Side-chain edits in a minibinder against an Actinomycetota DNA methyltransferase

The target is a DNA methyltransferase from Actinomycetota.

Target sequence: MRDPSVRDERVLAVVSLVPPGNLVSYGDIAELLGECGFSCTARQVARALSEFGSSVPWWRVVQSGGTLAEQVLARARESLAAEGVVTDGRRVDLKGRRWHPDLDEVRAALAGSGLL

Starting binder sequence: MTEQEGYEISIDALEDTEDALEELKAATKKESGDEEAVREIEKAINVLFNAQQALIFLYKASQ

Folding the sequences together gives this model.
């Protein structure tokens, strides 16, 4: 099994901060990392989560527009329901549940994990 | 070559290529502003990403 890169570890650390019942897009995670000075794309976020995301709340990260990927729909729906997040087919209310962290909070988490 | 080694080589190659193409895309946009070239690079990145996702799925399913 491949080991996560430092970029992968940064993605995992930020996703771990998303509170239950809150949602973000892949692009939101990439933007937060970019604002911390670390170049990252939404695709790189998605790949890190698909490859290494089993130990983090990956179900809280969705496509823009609030769409869940078909291949994870059943698993994501179960975890989201446990957090009080209703799914409608493949869609969730990303706008209503969007996580808006303080950037200092994100930086502190990265620093505490040795990822700055 | 083992199955794990083949997976690791392939995922590494796809990731490195996507990263290089992202850098090329950014440079093309900055230096020339050639929107058609930027769009073609983006299409190539998407193709590689989809292959990467498929490979990750197949490998994990076989474990």
């Amino acid at each position: 099994m491949r080991d996560p890169s430092v970029r992968d570890e940064r993605v995992l650390a930020v996703v771990s901060l998303v509170p239950p019942g809150n949602l973000v897009s892949y692009g939101d995670i990439a933007e937060l990392l970019g604002e911390c000075g670390f170049s990252c794309t939404a695709r790189q976020v998605a790949r890190a989560l698909s490859e290494f995301g089993s130990s983090v709340p990956w179900w809280r990260v969705v496509q823009s527009g609030g769409t869940l990927a078909e291949q994870v729909l059943a698993r994501a729906r179960e975890s989201l329901a446990a957090e009080g997040v209703v799914t409608d087919g493949r869609r969730v209310d990303l706008k209503g549940r969007r996580w808006h962290p303080d950037l200092d909070e994100v930086r502190a988490a990265l620093a505490g994990s040795g990822l700055l | 070559m083992t199955e794990q080694e083949g997976y690791e080589i392939s995922i590494d190659a796809l990731e490195d290529t996507e990263d290089a193409l992202e850098e090329l895309k950014a440079a093309t946009k900055k230096e020339s502003g050639d929107e058609e070239a930027v769009r073609e690079i983006e299409k190539a990145i998407n193709v590689l990403f989809n292959a990467q996702q498929a490979l990750i799925f197949l490998y994990k399913a076989s474990q």

All structures and binding outcomes here are computed predictions, not measurements.

The first candidate carries I56V, in the binder's second helix, where Ile56 rests against target Arg47 and Glu51. The I56V form is predicted to grip the target far less tightly than the starting design, which is retained. No reliable bound structure emerges. Valine is one carbon smaller, so lost packing may matter in this setting.

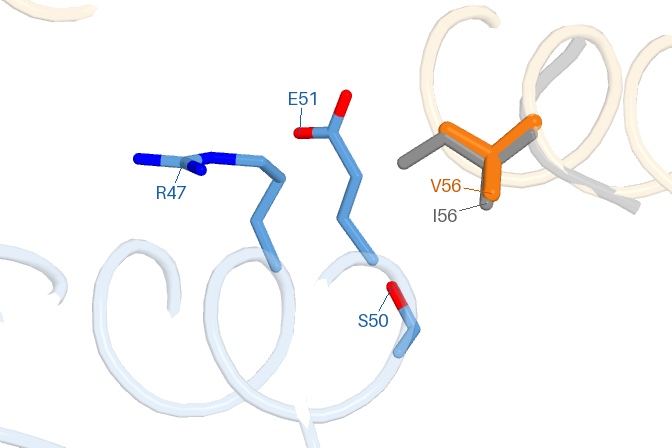
I56V overlaid on the earlier pose, with the old side chain gray, the new one orange and target Arg47, Ser50 and Glu51 blue. Here and below, any dashes link polar atoms that lie close in one sampled model; the text counts only contacts that most of the models share.

N46L replaces a second-helix asparagine that hydrogen-bonds to target Arg43. Due to this edit, the modelled interaction is undermined, and Asn46 stays. The binder's placement becomes uncertain, perhaps because leucine cannot accept a hydrogen bond from arginine.

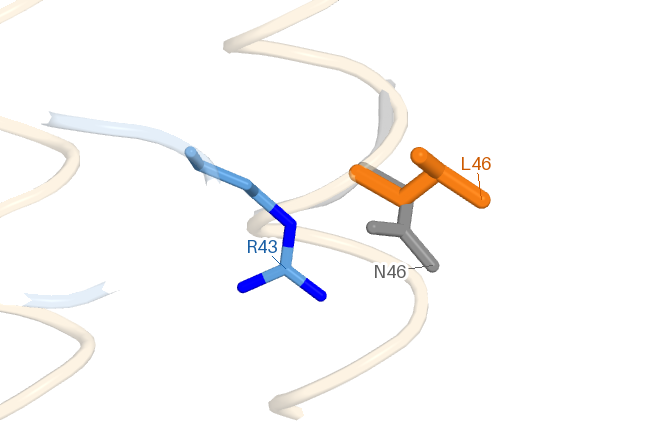
N46L overlaid on the earlier pose, beside target Arg43.

In the first helix, D19S changes an aspartate that forms a salt bridge with target Arg7 and a hydrogen bond with target Gln44. In silico, D19S should lower affinity sharply, so it is dropped. The new contacts cannot be assigned, but a short, neutral serine cannot supply the salt bridge.

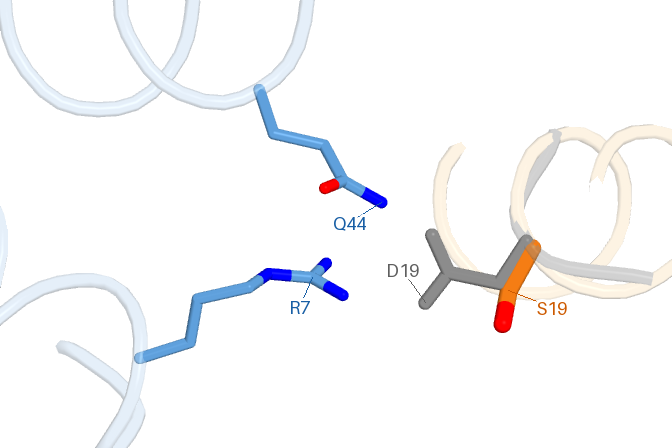
D19S overlaid on the earlier pose, beside target Arg7 and Gln44.

Y7G removes a first-helix side chain that hydrogen-bonds to target Glu51. Predicted affinity, with the best design so far as reference, decreases greatly, and Tyr7 stays. The complex is poorly defined. Besides giving up the hydrogen bond, flexible glycine may loosen the helix.

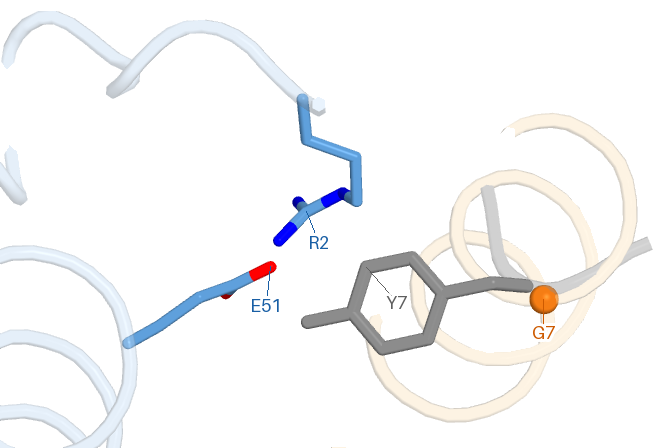
Y7G overlaid on the earlier pose, beside target Arg2 and Glu51.

The next candidate, Q53W, alters a second-helix glutamine that hydrogen-bonds to target Ser50. What it produces is much weaker predicted binding, and it is set aside. No dependable arrangement is found; the rigid indole may fit poorly where a flexible amide meets the target's hydroxyl.

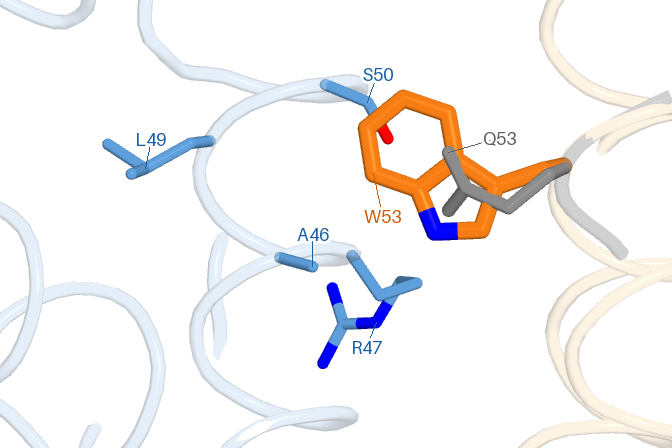
Q53W overlaid on the earlier pose, beside target Ala46, Arg47, Leu49 and Ser50.

Q53S exchanges the same partner of target Ser50 for serine. According to the structural model, this greatly decreases binding, so Gln53 remains. The geometry is again uncertain. Serine is polar but probably too short, which suggests that reach matters as well as hydrogen-bonding ability.

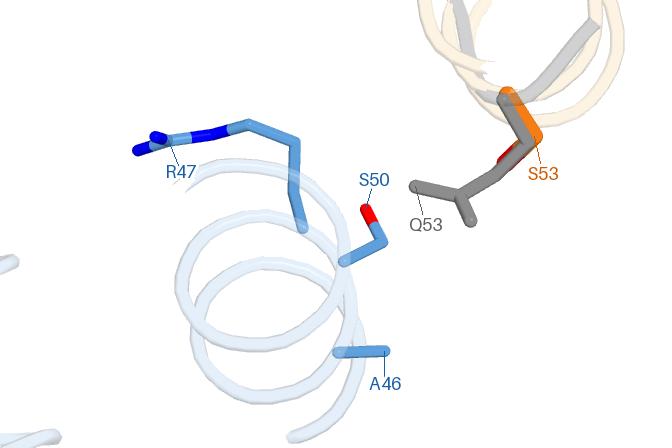
Q53S overlaid on the earlier pose, beside target Ala46, Arg47 and Ser50.

I56N puts an amide in place of the isoleucine lying against target Arg47 and Glu51. This form is expected to hold the target far less tightly and is discarded. It cannot be placed reliably. Even charged residues have hydrocarbon stems, and these may favor a nonpolar neighbor.

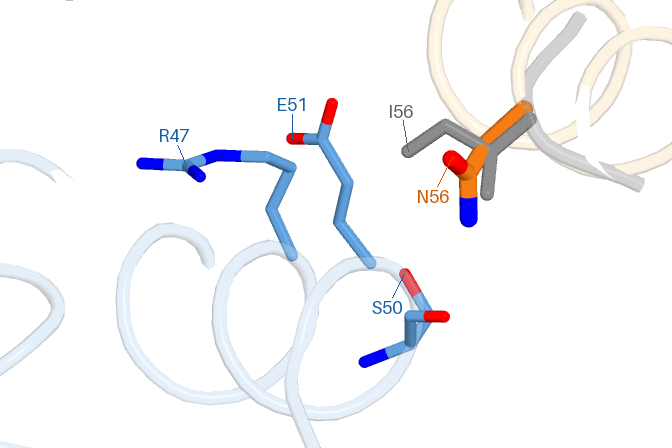
I56N overlaid on the earlier pose, beside target Arg47, Ser50 and Glu51.

I45W enlarges a second-helix residue that leans on target Arg43. With this edit the computed interaction is undermined, and Ile45 is kept. There is no trustworthy structure to inspect, though tryptophan could crowd the arginine.

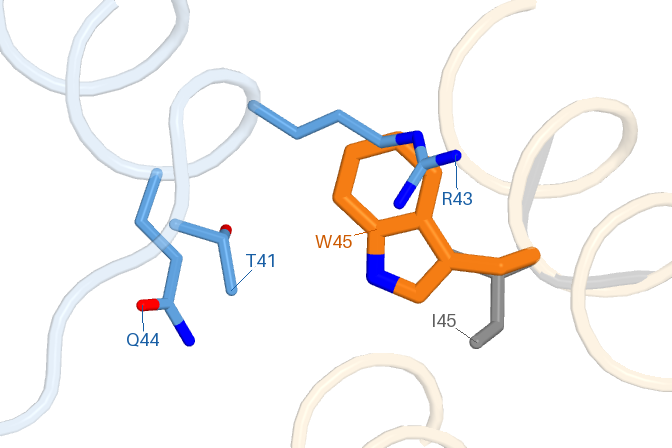
I45W overlaid on the earlier pose, beside target Thr41, Arg43 and Gln44.

One turn along, F49Y adds a hydroxyl to the ring covering target Arg43 and Ala46. In silico, this should lower affinity substantially, so Phe49 stays. The binding mode is unresolved, but the hydroxyl may be costly to bury without a partner.

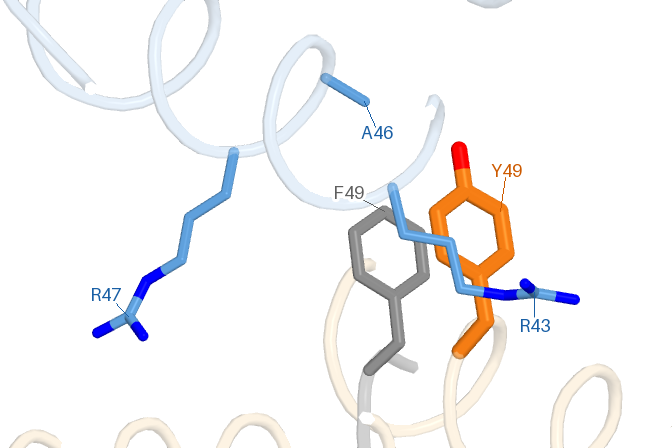
F49Y with target Arg43, Ala46 and Arg47.

E15S replaces a first-helix glutamate that forms salt bridges with target Arg7 and Arg47 and lies near target Asp8. Predicted affinity increases greatly over the starting design, and this candidate becomes the best design so far. Ser15 only grazes target Arg2 and Arg47, but binder Glu18 and Asp19 now both pair with Arg47, and binder Asp12 settles against Arg2. Binder Ile56 loses its contact with Arg47, and binder Lys60 its hydrogen bond to the backbone of target Ser50. A small, neutral residue plausibly relieves repulsion from Asp8 and lets neighboring carboxylates engage Arg47. A residue can thus make salt bridges and still be a net burden.

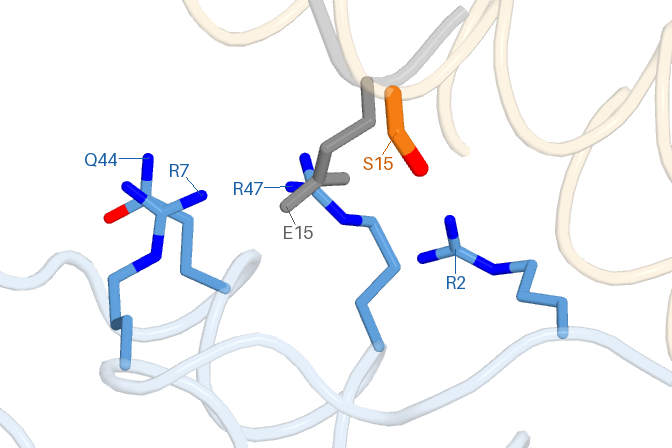
E15S with target Arg2, Arg7, Gln44 and Arg47.

With Ser15 in place, E18W changes the first-helix glutamate now paired with target Arg47. The edit produces much weaker modelled binding and is not kept. No clear complex emerges; the loss of charge pairing and the added bulk are both plausible causes.

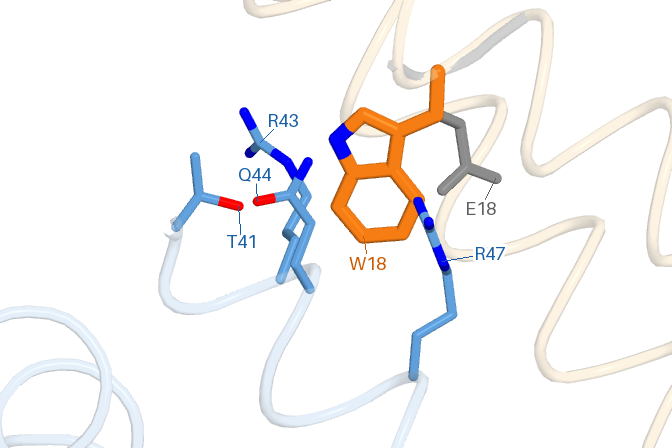
E18W overlaid on the earlier pose, beside target Thr41, Arg43, Gln44 and Arg47.

D19H replaces the aspartate that bridges target Arg7 and Arg47 and hydrogen-bonds to target Gln44. According to the model, it decreases binding steeply, so Asp19 remains. Its contacts are uncertain, but histidine, like serine, lacks the negative charge that this site appears to need.

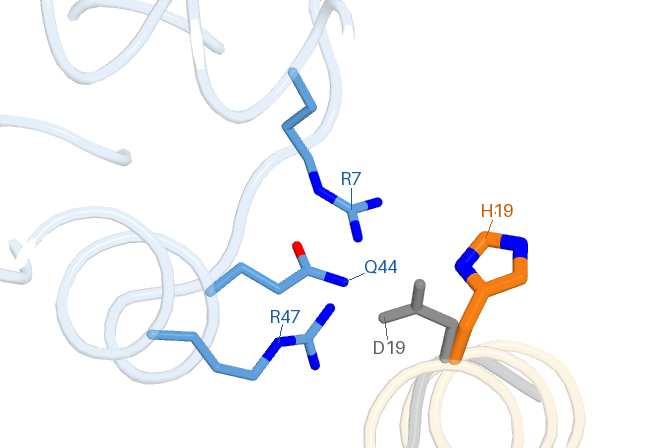
D19H overlaid on the earlier pose, beside target Arg7, Gln44 and Arg47.

S15W puts a large ring where serine brushes target Arg2 and Arg47. The S15W form is predicted to grip far less tightly, and Ser15 stays. The binder has no well-defined placement. Tryptophan may take the room Arg47 needs to meet the binder's carboxylates.

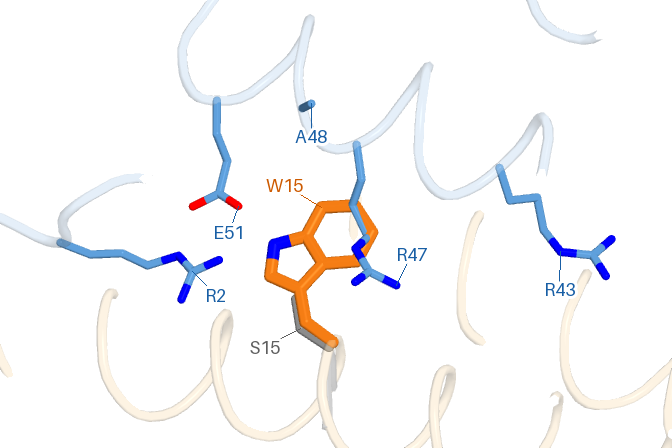
S15W overlaid on the earlier pose, beside target Arg2, Arg43, Arg47, Ala48 and Glu51.

The next candidate applies I56V to the E15S design, in which Ile56 lies against target Ser50 and Glu51. Due to this edit, the predicted interaction is reinforced, and Val56 is carried forward. Valine keeps both contacts, while binder Gln52 gains a hydrogen bond to target Glu51 and binder Glu18 nestles against target Arg47. The same edit was strongly unfavorable in the starting design. Perhaps isoleucine's extra carbon is dispensable once it no longer touches Arg47: the value of an edit depends on the sequence around it.

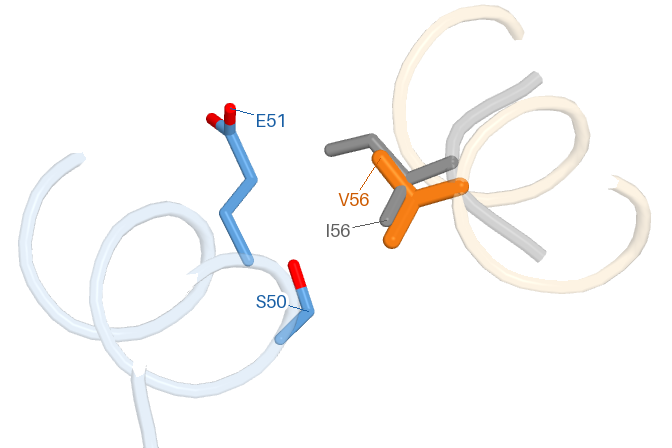
I56V with target Ser50 and Glu51.

Q53H substitutes a ring for the amide that hydrogen-bonds to target Ser50. Computed affinity decreases relative to the best design so far, and Gln53 is retained. His53 makes only glancing contact with Ser50, and packing is lost between binder Asp12 and target Arg2 and between binder Val56 and Ser50. Binder Glu22 now touches target Thr41, and binder Tyr59 and Lys60 hydrogen-bond to the backbones of target Met1 and Ser50, respectively, but these gains apparently do not compensate.

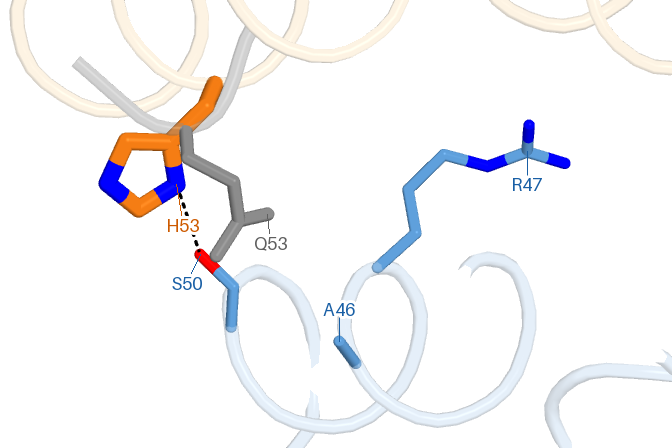
Q53H with target Ala46, Arg47 and Ser50.

Q52E places a charge on a second-helix residue that rests on target Arg47 and hydrogen-bonds to target Glu51. The result is much weaker predicted binding, so Gln52 stays. Glu52 still touches Arg47, but faces Glu51 with a like charge and no hydrogen bond. Binder Ser15 gains a hydrogen bond to Arg47, while binder Glu18 loses its packing there. Since glutamine and glutamate are almost the same shape, repulsion is the likely cause.

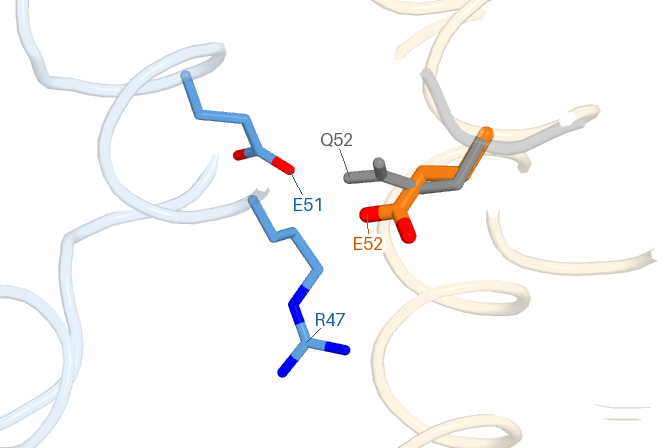
Q52E with target Arg47 and Glu51.

S15D introduces a carboxylate where serine lightly touches target Arg2, Arg47 and Glu51. According to the structural model, it greatly decreases binding, and it is dropped. Although no reliable structure results, both acidic residues now rank well below serine here, possibly because of target carboxylates nearby.

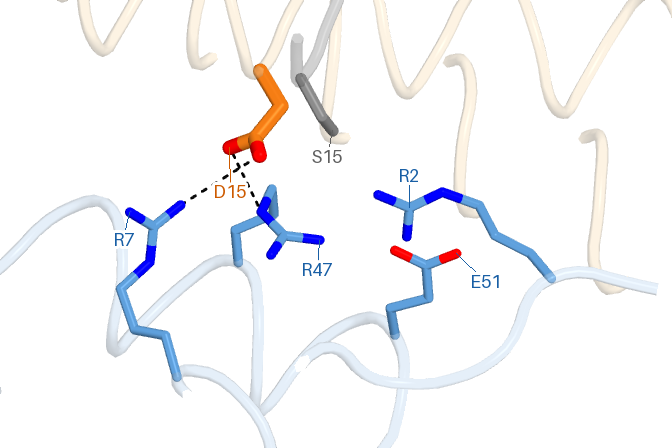
S15D with target Arg2, Arg7, Arg47 and Glu51.

I45R replaces the isoleucine resting on target Arg43. This form is expected to hold the target far less tightly, and Ile45 remains. Arg45 brings a positive charge close to Arg43, which loses its salt bridge with binder Glu22 and is no longer near binder Lys25. Binder Glu18 also loses its packing against target Arg47. Repulsion probably displaces Arg43 from a favorable site.

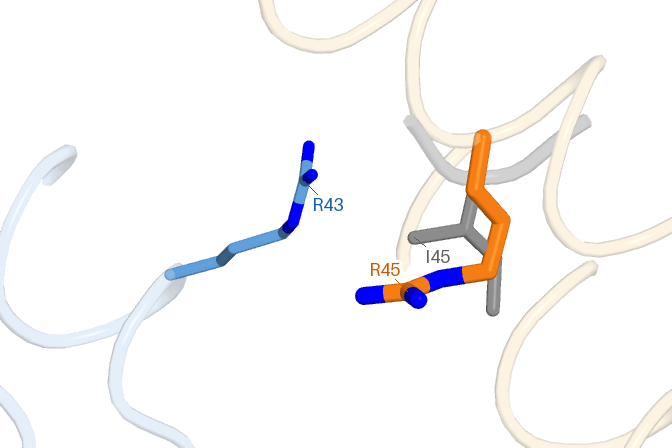
I45R with target Arg43.

D12S changes a first-helix aspartate that lies against target Arg2 and forms a salt bridge with it. In silico, D12S should raise affinity, and it is kept. Ser12 hydrogen-bonds to Arg2, while binder Gln52 loses its hydrogen bond to target Glu51. These contacts do not readily explain the gain, though a hydroxyl costs less to remove from water than a carboxylate.

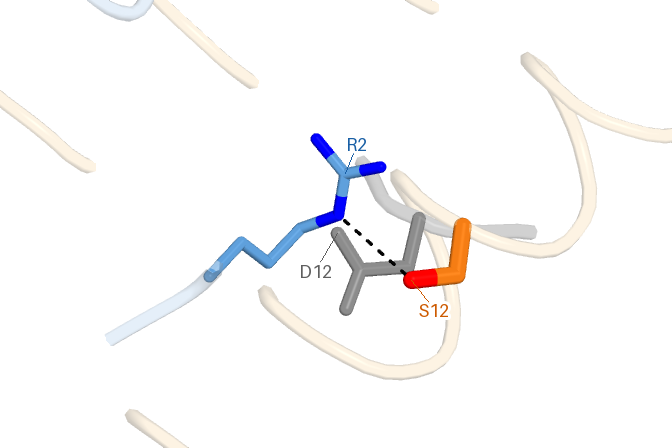
D12S with target Arg2.

The best design overall combines D12S, E15S and I56V. Its interface is modelled with confidence, and its predicted binding is far better than that of the starting design.

Final binder sequence: MTEQEGYEISISALSDTEDALEELKAATKKESGDEEAVREIEKAINVLFNAQQALVFLYKASQ

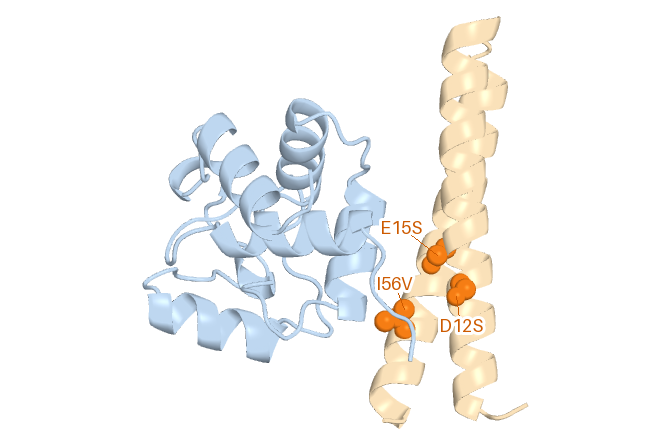
The final complex, with the target pale blue, the binder pale orange and the side chains changed by D12S, E15S and I56V as orange spheres.

Against this arginine-rich surface, the predictions favor negative charge at particular positions. Binder Glu18 pairs with target Arg47, and binder Asp19 with target Arg7 and Arg47. Binder Glu22 and Glu42 pair with target Arg43, although neither is tested by an edit. At binder positions 12 and 15, small, neutral serine is preferred: in the final model Ser12 hydrogen-bonds to target Arg2, and the backbone of Ser15 to target Arg47.

On the binder's second helix, the predictions favor nonpolar Ile45 and Phe49 against target Arg43, and neutral glutamines at 52 and 53 against target Arg47 and Ser50, respectively. Binder position 56 suits a branched aliphatic residue, with valine preferred only once Ser15 is present. Binder Tyr7 and Asn46 fare better than their tested replacements, although their starting hydrogen bonds are not seen in the final interface. The changes to avoid in the binder are loss of the charge at 18 or 19, an acid at 15 or 52, a positive charge at 45, added polarity at 49 or 56, serine or histidine at 53, and tryptophan at 15, 18, 45 or 53.